How can a small protein grip a surface where hydrophobic side chains lie among many charged ones, most of them positive? That is the problem posed by this site on bacterial holo-[acyl-carrier-protein] synthase, approached here with an 89-residue minibinder. Every complex described is a computed model, and every outcome is a prediction drawn from such models, not a measurement.

Target sequence: MIKGLGTDIIEIDRIEKVFNRYGQKFLDRILSKSEQEYCLKYKNPVQHYAGRFAAKEAIVKALGTGIRKAVSWTDIEILNNNQGKPQVYLSPEVRSHFSDPIIHISISHSKKYATAVAIMEK

Starting binder: QRERARRIWRGLTAADRRLFLRAMIRLAFELPPEPLPPPEEGEGEEEDENDAENMEYVAEIAADQDEPASLRRLYRIFAQFEARARAAQ

Computed backbone of the complex, before any changes:
């Protein structure tokens, strides 16, 4: 049963501006090392940083954390499986708090924007 | 502004430190502010292993604000989290 839904959109230039200002400090606060390594495989990693940021924002909204629990971006890890599909991994504390939710995401980006949708079940 | 941010950080619970960090990162992104959730009931969260680094990053963001609109938003964030820090004592 669907228990939550979240969406987010962000300008890729906004991610680029913050990355240019704060560098690695910024990346380390929103992406795991594995996520950073994966994004660096692409010619334009900033688009993929933006996609994961938007996805994490959508997931936080789907969990409803603004009402009940602080969830940081690093509590959420998004890595692609062998078929290229993004998979969501939540920290043990977040999984426990939300009773082991199932999360589905879709990430898209254009030249200017990254968007994401997240659906939480159970 | 750095020292005010550090003082607020030290007075917050671990859960509210995560919220403060999130609010400050959103300020740095120029993203809309979010409503704060109510304080968590029950057991508090474990401290982040990067707590000191997170505090200094929040302080750095605070020091970077120099436009009137961003300063107003910064001071609004400070007031919100000062109130949370007082409630935690």
């Amino acid at each position: 049963m669907i228990k939550g839904l979240g969406t987010d959109i962000i300008e890729i230039d906004r991610i680029e501006k913050v990355f240019n200002r704060y560098g690695q400090k910024f990346l380390d606060r929103i992406l795991s090392k594995s996520e950073q390594e994966y994004c660096l495989k692409y010619k334009n990693p900033v688009q993929h940083y933006a996609g994961r940021f938007a996805a994490k924002e959508a997931i936080v909204k789907a969990l409803g954390t603004g009402i009940r629990k602080a969830v940081s971006w690093t509590d959420i890890e998004i890595l692609n499986n062998n078929q290229g599909k993004p998979q969501v991994y939540l920290s043990p504390e977040v999984r426990s708090h939300f009773s082991d939710p199932i999360i589905h995401i879709s990430i898209s980006h254009s030249k200017k924007y990254a968007t994401a949708v997240a659906i939480m079940e159970k | 502004q750095r020292e005010r941010a550090r003082r607020i950080w030290r007075g917050l619970t671990a859960a509210d430190r995560r919220l403060f960090l999130r609010a400050m990162i959103r300020l740095a992104f120029e993203l809309p502010p979010e409503p704060l959730p109510p304080p968590e009931e029950g057991e508090g969260e474990e401290e982040d292993e990067n707590d000191a680094e997170n505090m200094e990053y929040v302080a750095e963001i605070a020091a970077d604000q120099d436009e009137p609109a961003s300063l107003r938003r910064l001071y609004r964030i400070f007031a919100q989290f000062e109130a949370r820090a007082r409630a935690a004592q």

Each variant makes one or two swaps in the reference, the best binder so far, and is judged against it.

## Variant 1

What does I25Y do in the binder's helix 2?

Predicted binding is weaker, so I25 stays. The isoleucine rests against target R29 and W73, whereas the tyrosine variant cannot be placed reliably. The ring may be too bulky for this space.

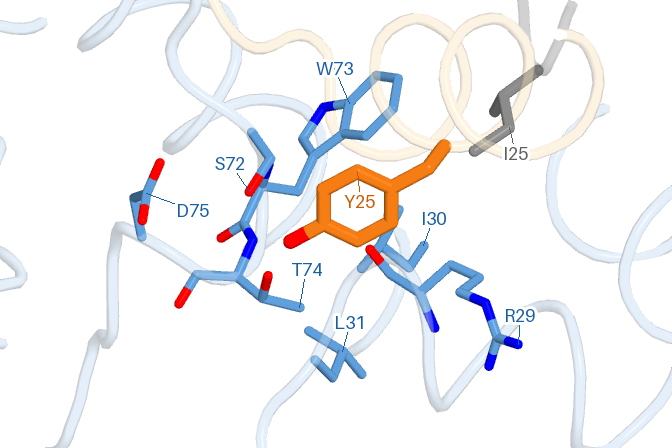
I25Y overlaid on the reference pose near target R29 and W73, with the old side chain gray, the new one orange and target residues blue. Throughout, dashed lines are the polar contacts of just the one model drawn; a bond that most other predictions lack is treated as absent in the text.

## Variant 2

How does A15N, earlier in that helix, fare?

It is predicted to boost binding and becomes the reference. Alanine only grazes target A70, while asparagine lies against it and hydrogen bonds to the backbone of target R68 and A70. The benefit could come from the larger side chain as much as from those bonds.

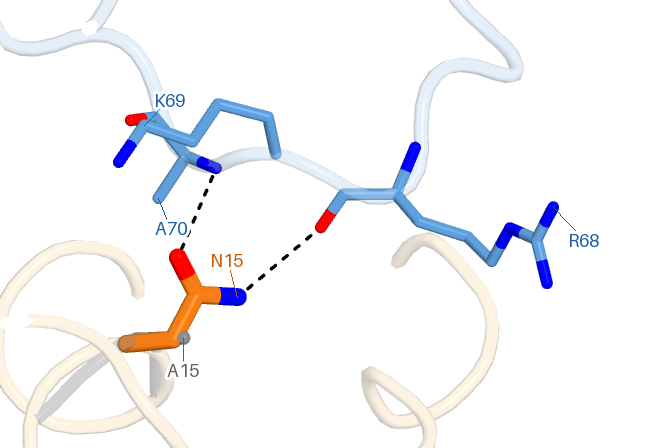
A15N beside target R68, K69 and A70.

## Variant 3

What follows from N54E in helix 3?

Predicted affinity is lower, and N54 is kept. Asparagine hydrogen bonds to target R29. Glutamate could in principle pair with that arginine, yet no dependable complex emerges, perhaps because the longer side chain fits poorly.

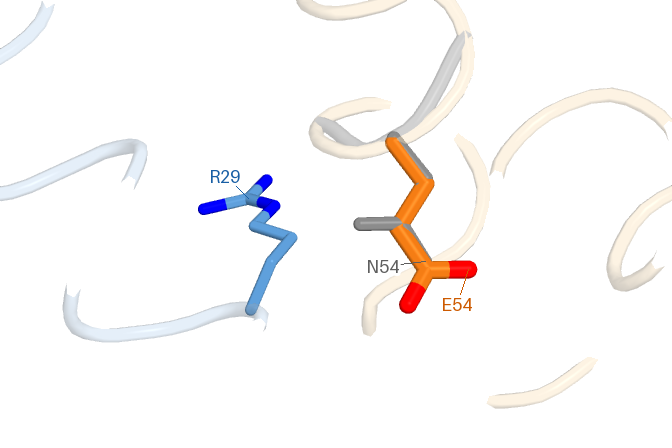
N54E overlaid on the reference pose at target R29.

## Variant 4

How does E53Q+I61A compare?

The pair underperforms in silico and is dropped. In the reference's helix 3, E53 forms a salt bridge with target R29 and I61 touches target Y22. The variant has no trustworthy placement, and the lost charge, the lost bulk or both could be responsible.

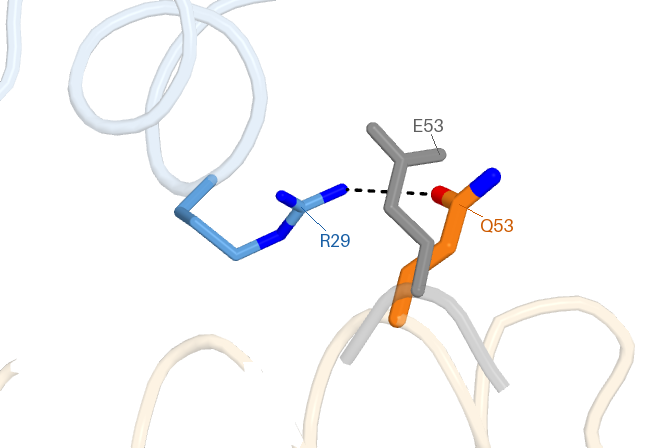
E53Q beside target R29.

## Variant 5

What happens with E60I in helix 3?

Predicted binding is much weaker, so E60 remains. Glutamate both leans on target Y22 and pairs with target K25. Isoleucine offers no charge to this basic patch, which may be why the model finds no convincing arrangement.

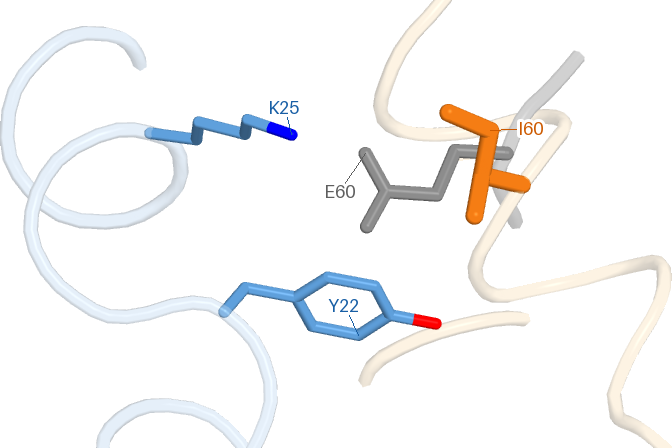
E60I overlaid on the reference pose near target Y22 and K25.

## Variant 6

What is the effect of R26N in helix 2?

It is far inferior by the score and is set aside. R26 makes a salt bridge with target E57, and the variant's position on the target is uncertain. The missing bridge need not be the cause, since asparagine is also a poor helix former and may unsettle this stretch of the binder.

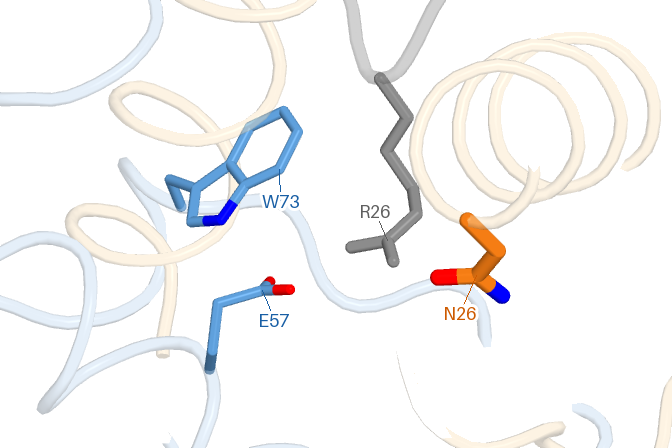
R26N overlaid on the reference pose near target E57 and W73.

## Variant 7

Where does Y57Q+E60Q rank?

Predicted affinity is far lower, and neither swap is kept. Binder Y57 spreads across target Y22, K25 and R29, while E60 meets the first two. With glutamines, no reliable complex forms in the model. Helix 3 loses an aromatic face and a charge together, so their effects cannot be separated.

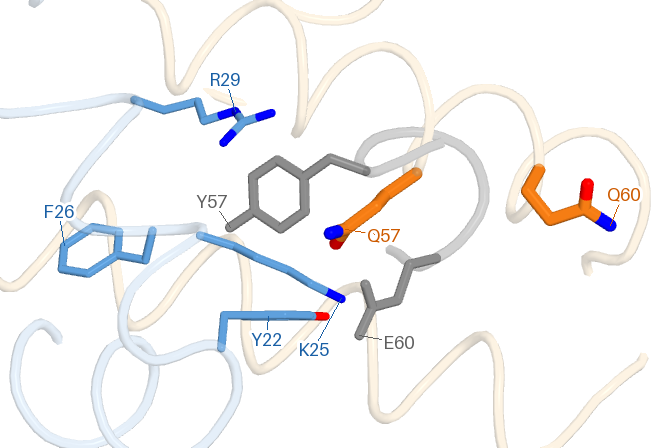
Y57Q+E60Q overlaid on the reference pose near target Y22, K25, F26 and R29.

## Variant 8

What comes of N15I+I61V?

Predicted binding is stronger, and both swaps enter the reference. I15 gives up the asparagine's hydrogen bonds and only brushes target K69 and A70, while V61 keeps the contact with target Y22. Elsewhere, binder R22 reaches target V60 and binder E40 reaches target R68, as I25 leaves target R29. These contacts do not clearly explain the gain.

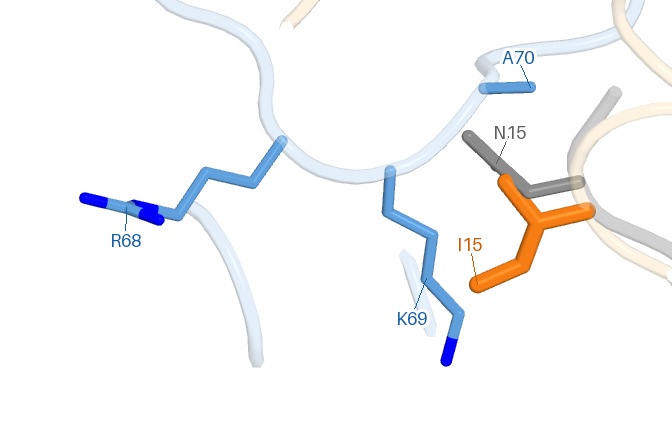
N15I beside target R68, K69 and A70.

## Variant 9

How does helix 3 respond to Y57Q+D64V?

The pair is predicted to diminish binding sharply and is discarded. Q57 touches target F26 and hydrogen bonds to target R29, but lacks the tyrosine's contacts with target Y22 and K25. V64 still meets target Y22, without the aspartate's hydrogen bond to it or salt bridge to target R21. A looser hold around target Y22 is a plausible cause, though either swap could dominate.

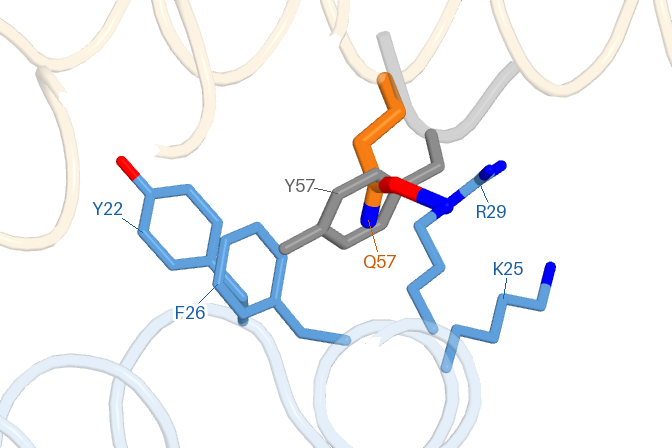
Y57Q among target Y22, K25, F26 and R29.

## Variant 10

What does I15N do now that V61 is present?

It underperforms heavily in silico, so I15 stays. Asparagine regains a hydrogen bond to the backbone of target A70, but binder R22 loses target V60 and I25 loses target I30. This reversal points to isoleucine as the useful half of N15I+I61V, and shows that an added hydrogen bond need not raise predicted affinity.

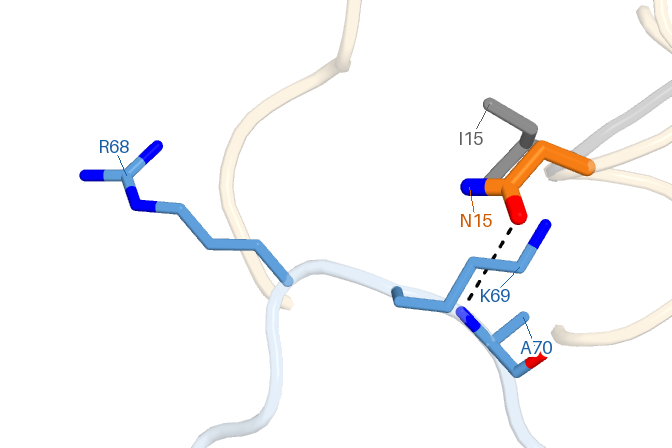
I15N beside target R68, K69 and A70.

## Variant 11

What about F29L, at the end of helix 2?

Predicted affinity is higher, making this the reference. Leucine preserves the backbone hydrogen bond to target R14 and the packing against target R14, I15, V18 and F53, giving up only target F26. Binder I25 recovers target R29, and binder E30 pairs with target K17. The smaller hydrophobic side chain may let the helix settle more comfortably.

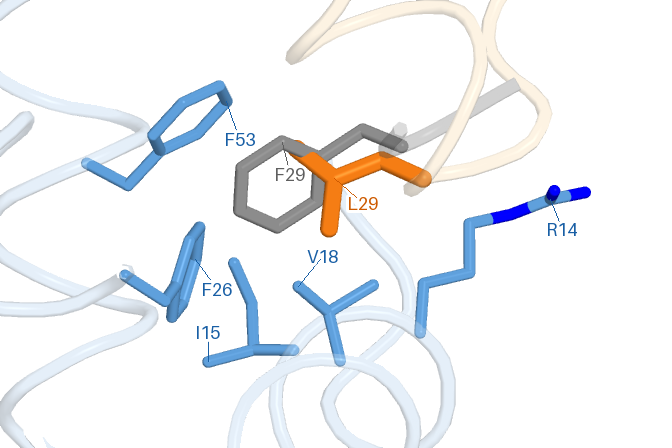
F29L among target R14, I15, V18, F26 and F53.

## Variant 12

How does R22L+E60D perform?

It is much inferior by the score, and the reference stands. In helix 2, L22 touches target S72 and W73 but cannot replace the arginine's salt bridge to target E57. D60 keeps the bridge to target K25 while losing target R21 and Y22, probably through its shorter reach. Either loss could account for the drop.

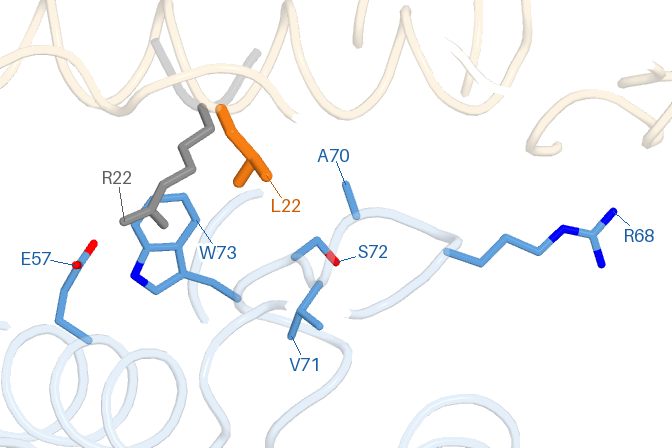
R22L near target E57, S72 and W73.

## Variant 13

What does L29Y bring?

Predicted binding is far weaker, and leucine is retained. L29 nestles against target I15, V18 and F53, whereas the tyrosine variant cannot be docked with confidence. A large ring tipped with a hydroxyl probably suits this hydrophobic pocket poorly.

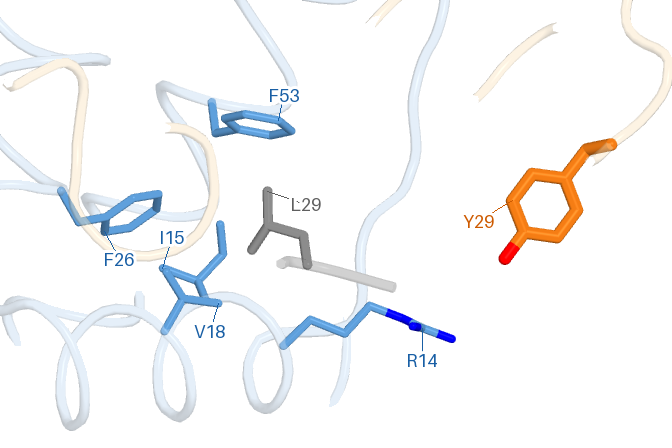
L29Y overlaid on the reference pose near target I15, V18 and F53.

## Variant 14

And L29D, at the same position?

This swap is predicted to diminish binding greatly and is rejected. Leucine's hydrophobic contacts give way to an ill-defined complex. Burying a charge among nonpolar groups is costly, and nearby target R14 apparently does not compensate.

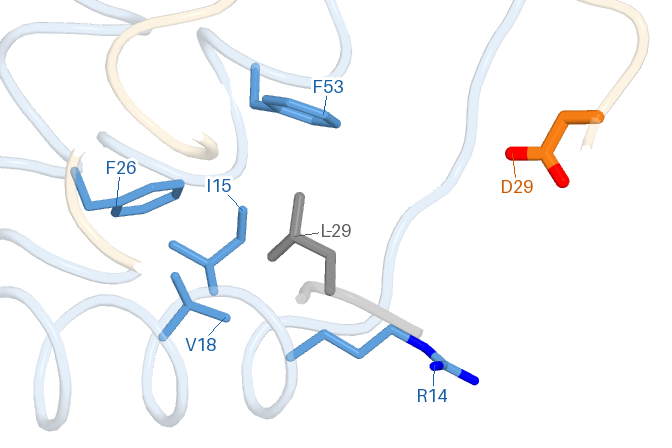
L29D overlaid on the reference pose near target R14, I15, V18 and F53.

## Variant 15

What results from E53L in helix 3?

Predicted affinity is much lower, so E53 stays. Leucine cannot make the glutamate's salt bridge to target R29, and the model settles on no credible binding mode. Together with E53Q+I61A, this suggests that the negative charge matters.

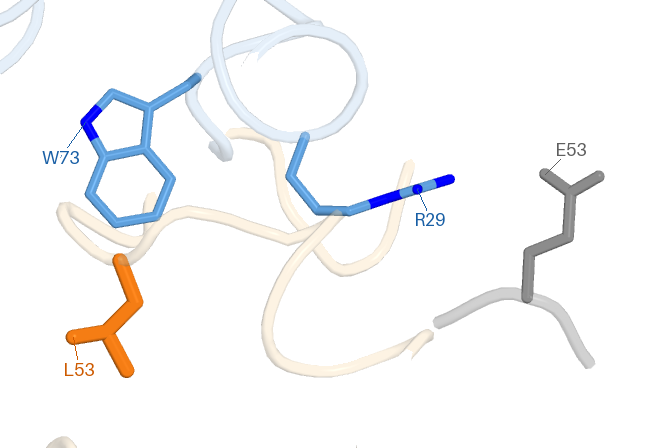
E53L overlaid on the reference pose near target R29 and W73.

## Variant 16

How does P37W, in the loop between helices 2 and 3, turn out?

It is far inferior by the score and is not adopted. Proline has no lasting target contact, while tryptophan reaches target I67 and R68. However, binder I25, Y57 and E60 lose their packing against target R29, F26 and Y22, respectively. The new loop contact may come at the expense of the helices' fit.

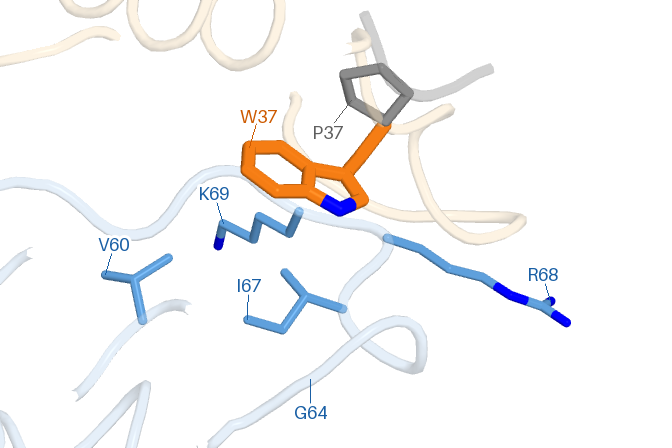
P37W near target I67 and R68.

## Variant 17

What difference does R26L+D64Q make?

Predicted binding is about the same, and the reference is unchanged. L26 loses the bridge to target E57 and finds no regular partner. Q64 still touches target Y22, but lacks the aspartate's polar links to target R21 and Y22. New contacts, including binder A28 with target V18, may compensate. The R26 bridge thus looks dispensable here, and leucine may support the helix better than asparagine does.

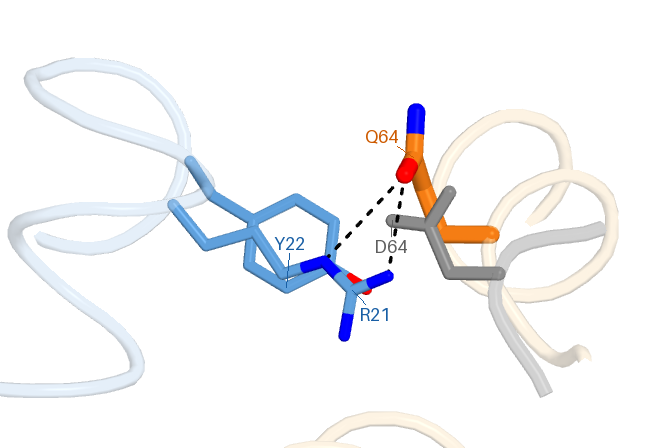
D64Q beside target R21 and Y22.

## Variant 18

What does D64N do on its own?

It is roughly level by the score, so D64 remains. Asparagine stays against target Y22 but loses the hydrogen bond to it and the salt bridge to target R21. Those polar links therefore seem to contribute little.

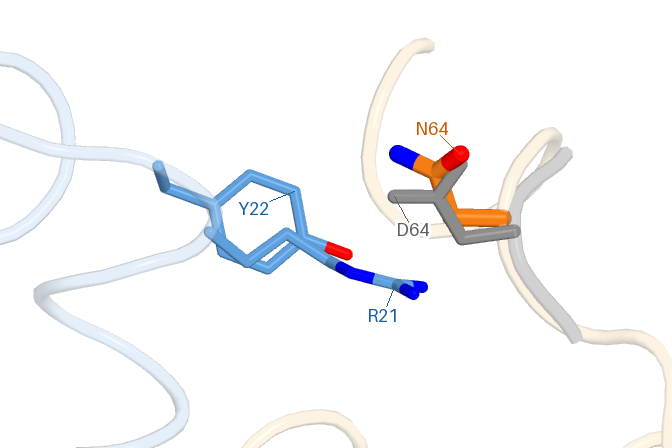
D64N beside target R21 and Y22.

## The overall best

Which design leads?

Variant 11 does, carrying A15I+F29L+I61V relative to the start, with far stronger predicted binding.

Final binder: QRERARRIWRGLTAIDRRLFLRAMIRLALELPPEPLPPPEEGEGEEEDENDAENMEYVAEVAADQDEPASLRRLYRIFAQFEARARAAQ

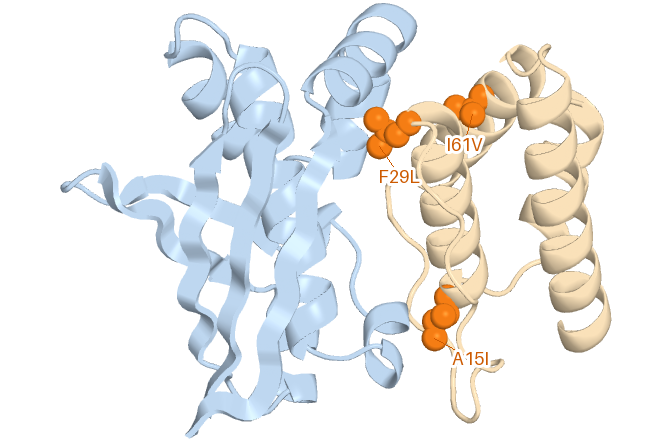
The whole final complex, with the target pale blue, the binder pale orange and side chains that differ from the start as orange spheres.

What does this target want from a binder?

On helix 2, the predictions favor moderately sized hydrophobic residues: isoleucine at 15, isoleucine at 25 against target R29 and W73, and leucine at 29 against target I15, V18 and F53. Binder R18 and R22 pair with target D75 and E57, though neither is tested alone.

On helix 3, they favor E53 and N54 facing target R29, and E60 bridging target R21 and K25. An aromatic Y57 over target Y22 also looks valuable, although it is only changed in double swaps. There is more latitude at 64, which accepts asparagine, and at 26, which accepts leucine alongside D64Q.

The predictions argue against tyrosine at 25 or 29, aspartate at 29, asparagine at 26, glutamate at 54, tryptophan at 37 and hydrophobic replacements for the glutamates at 53 and 60. Overall, they reward side chains of fitting size and well-placed charge more than extra contacts for their own sake.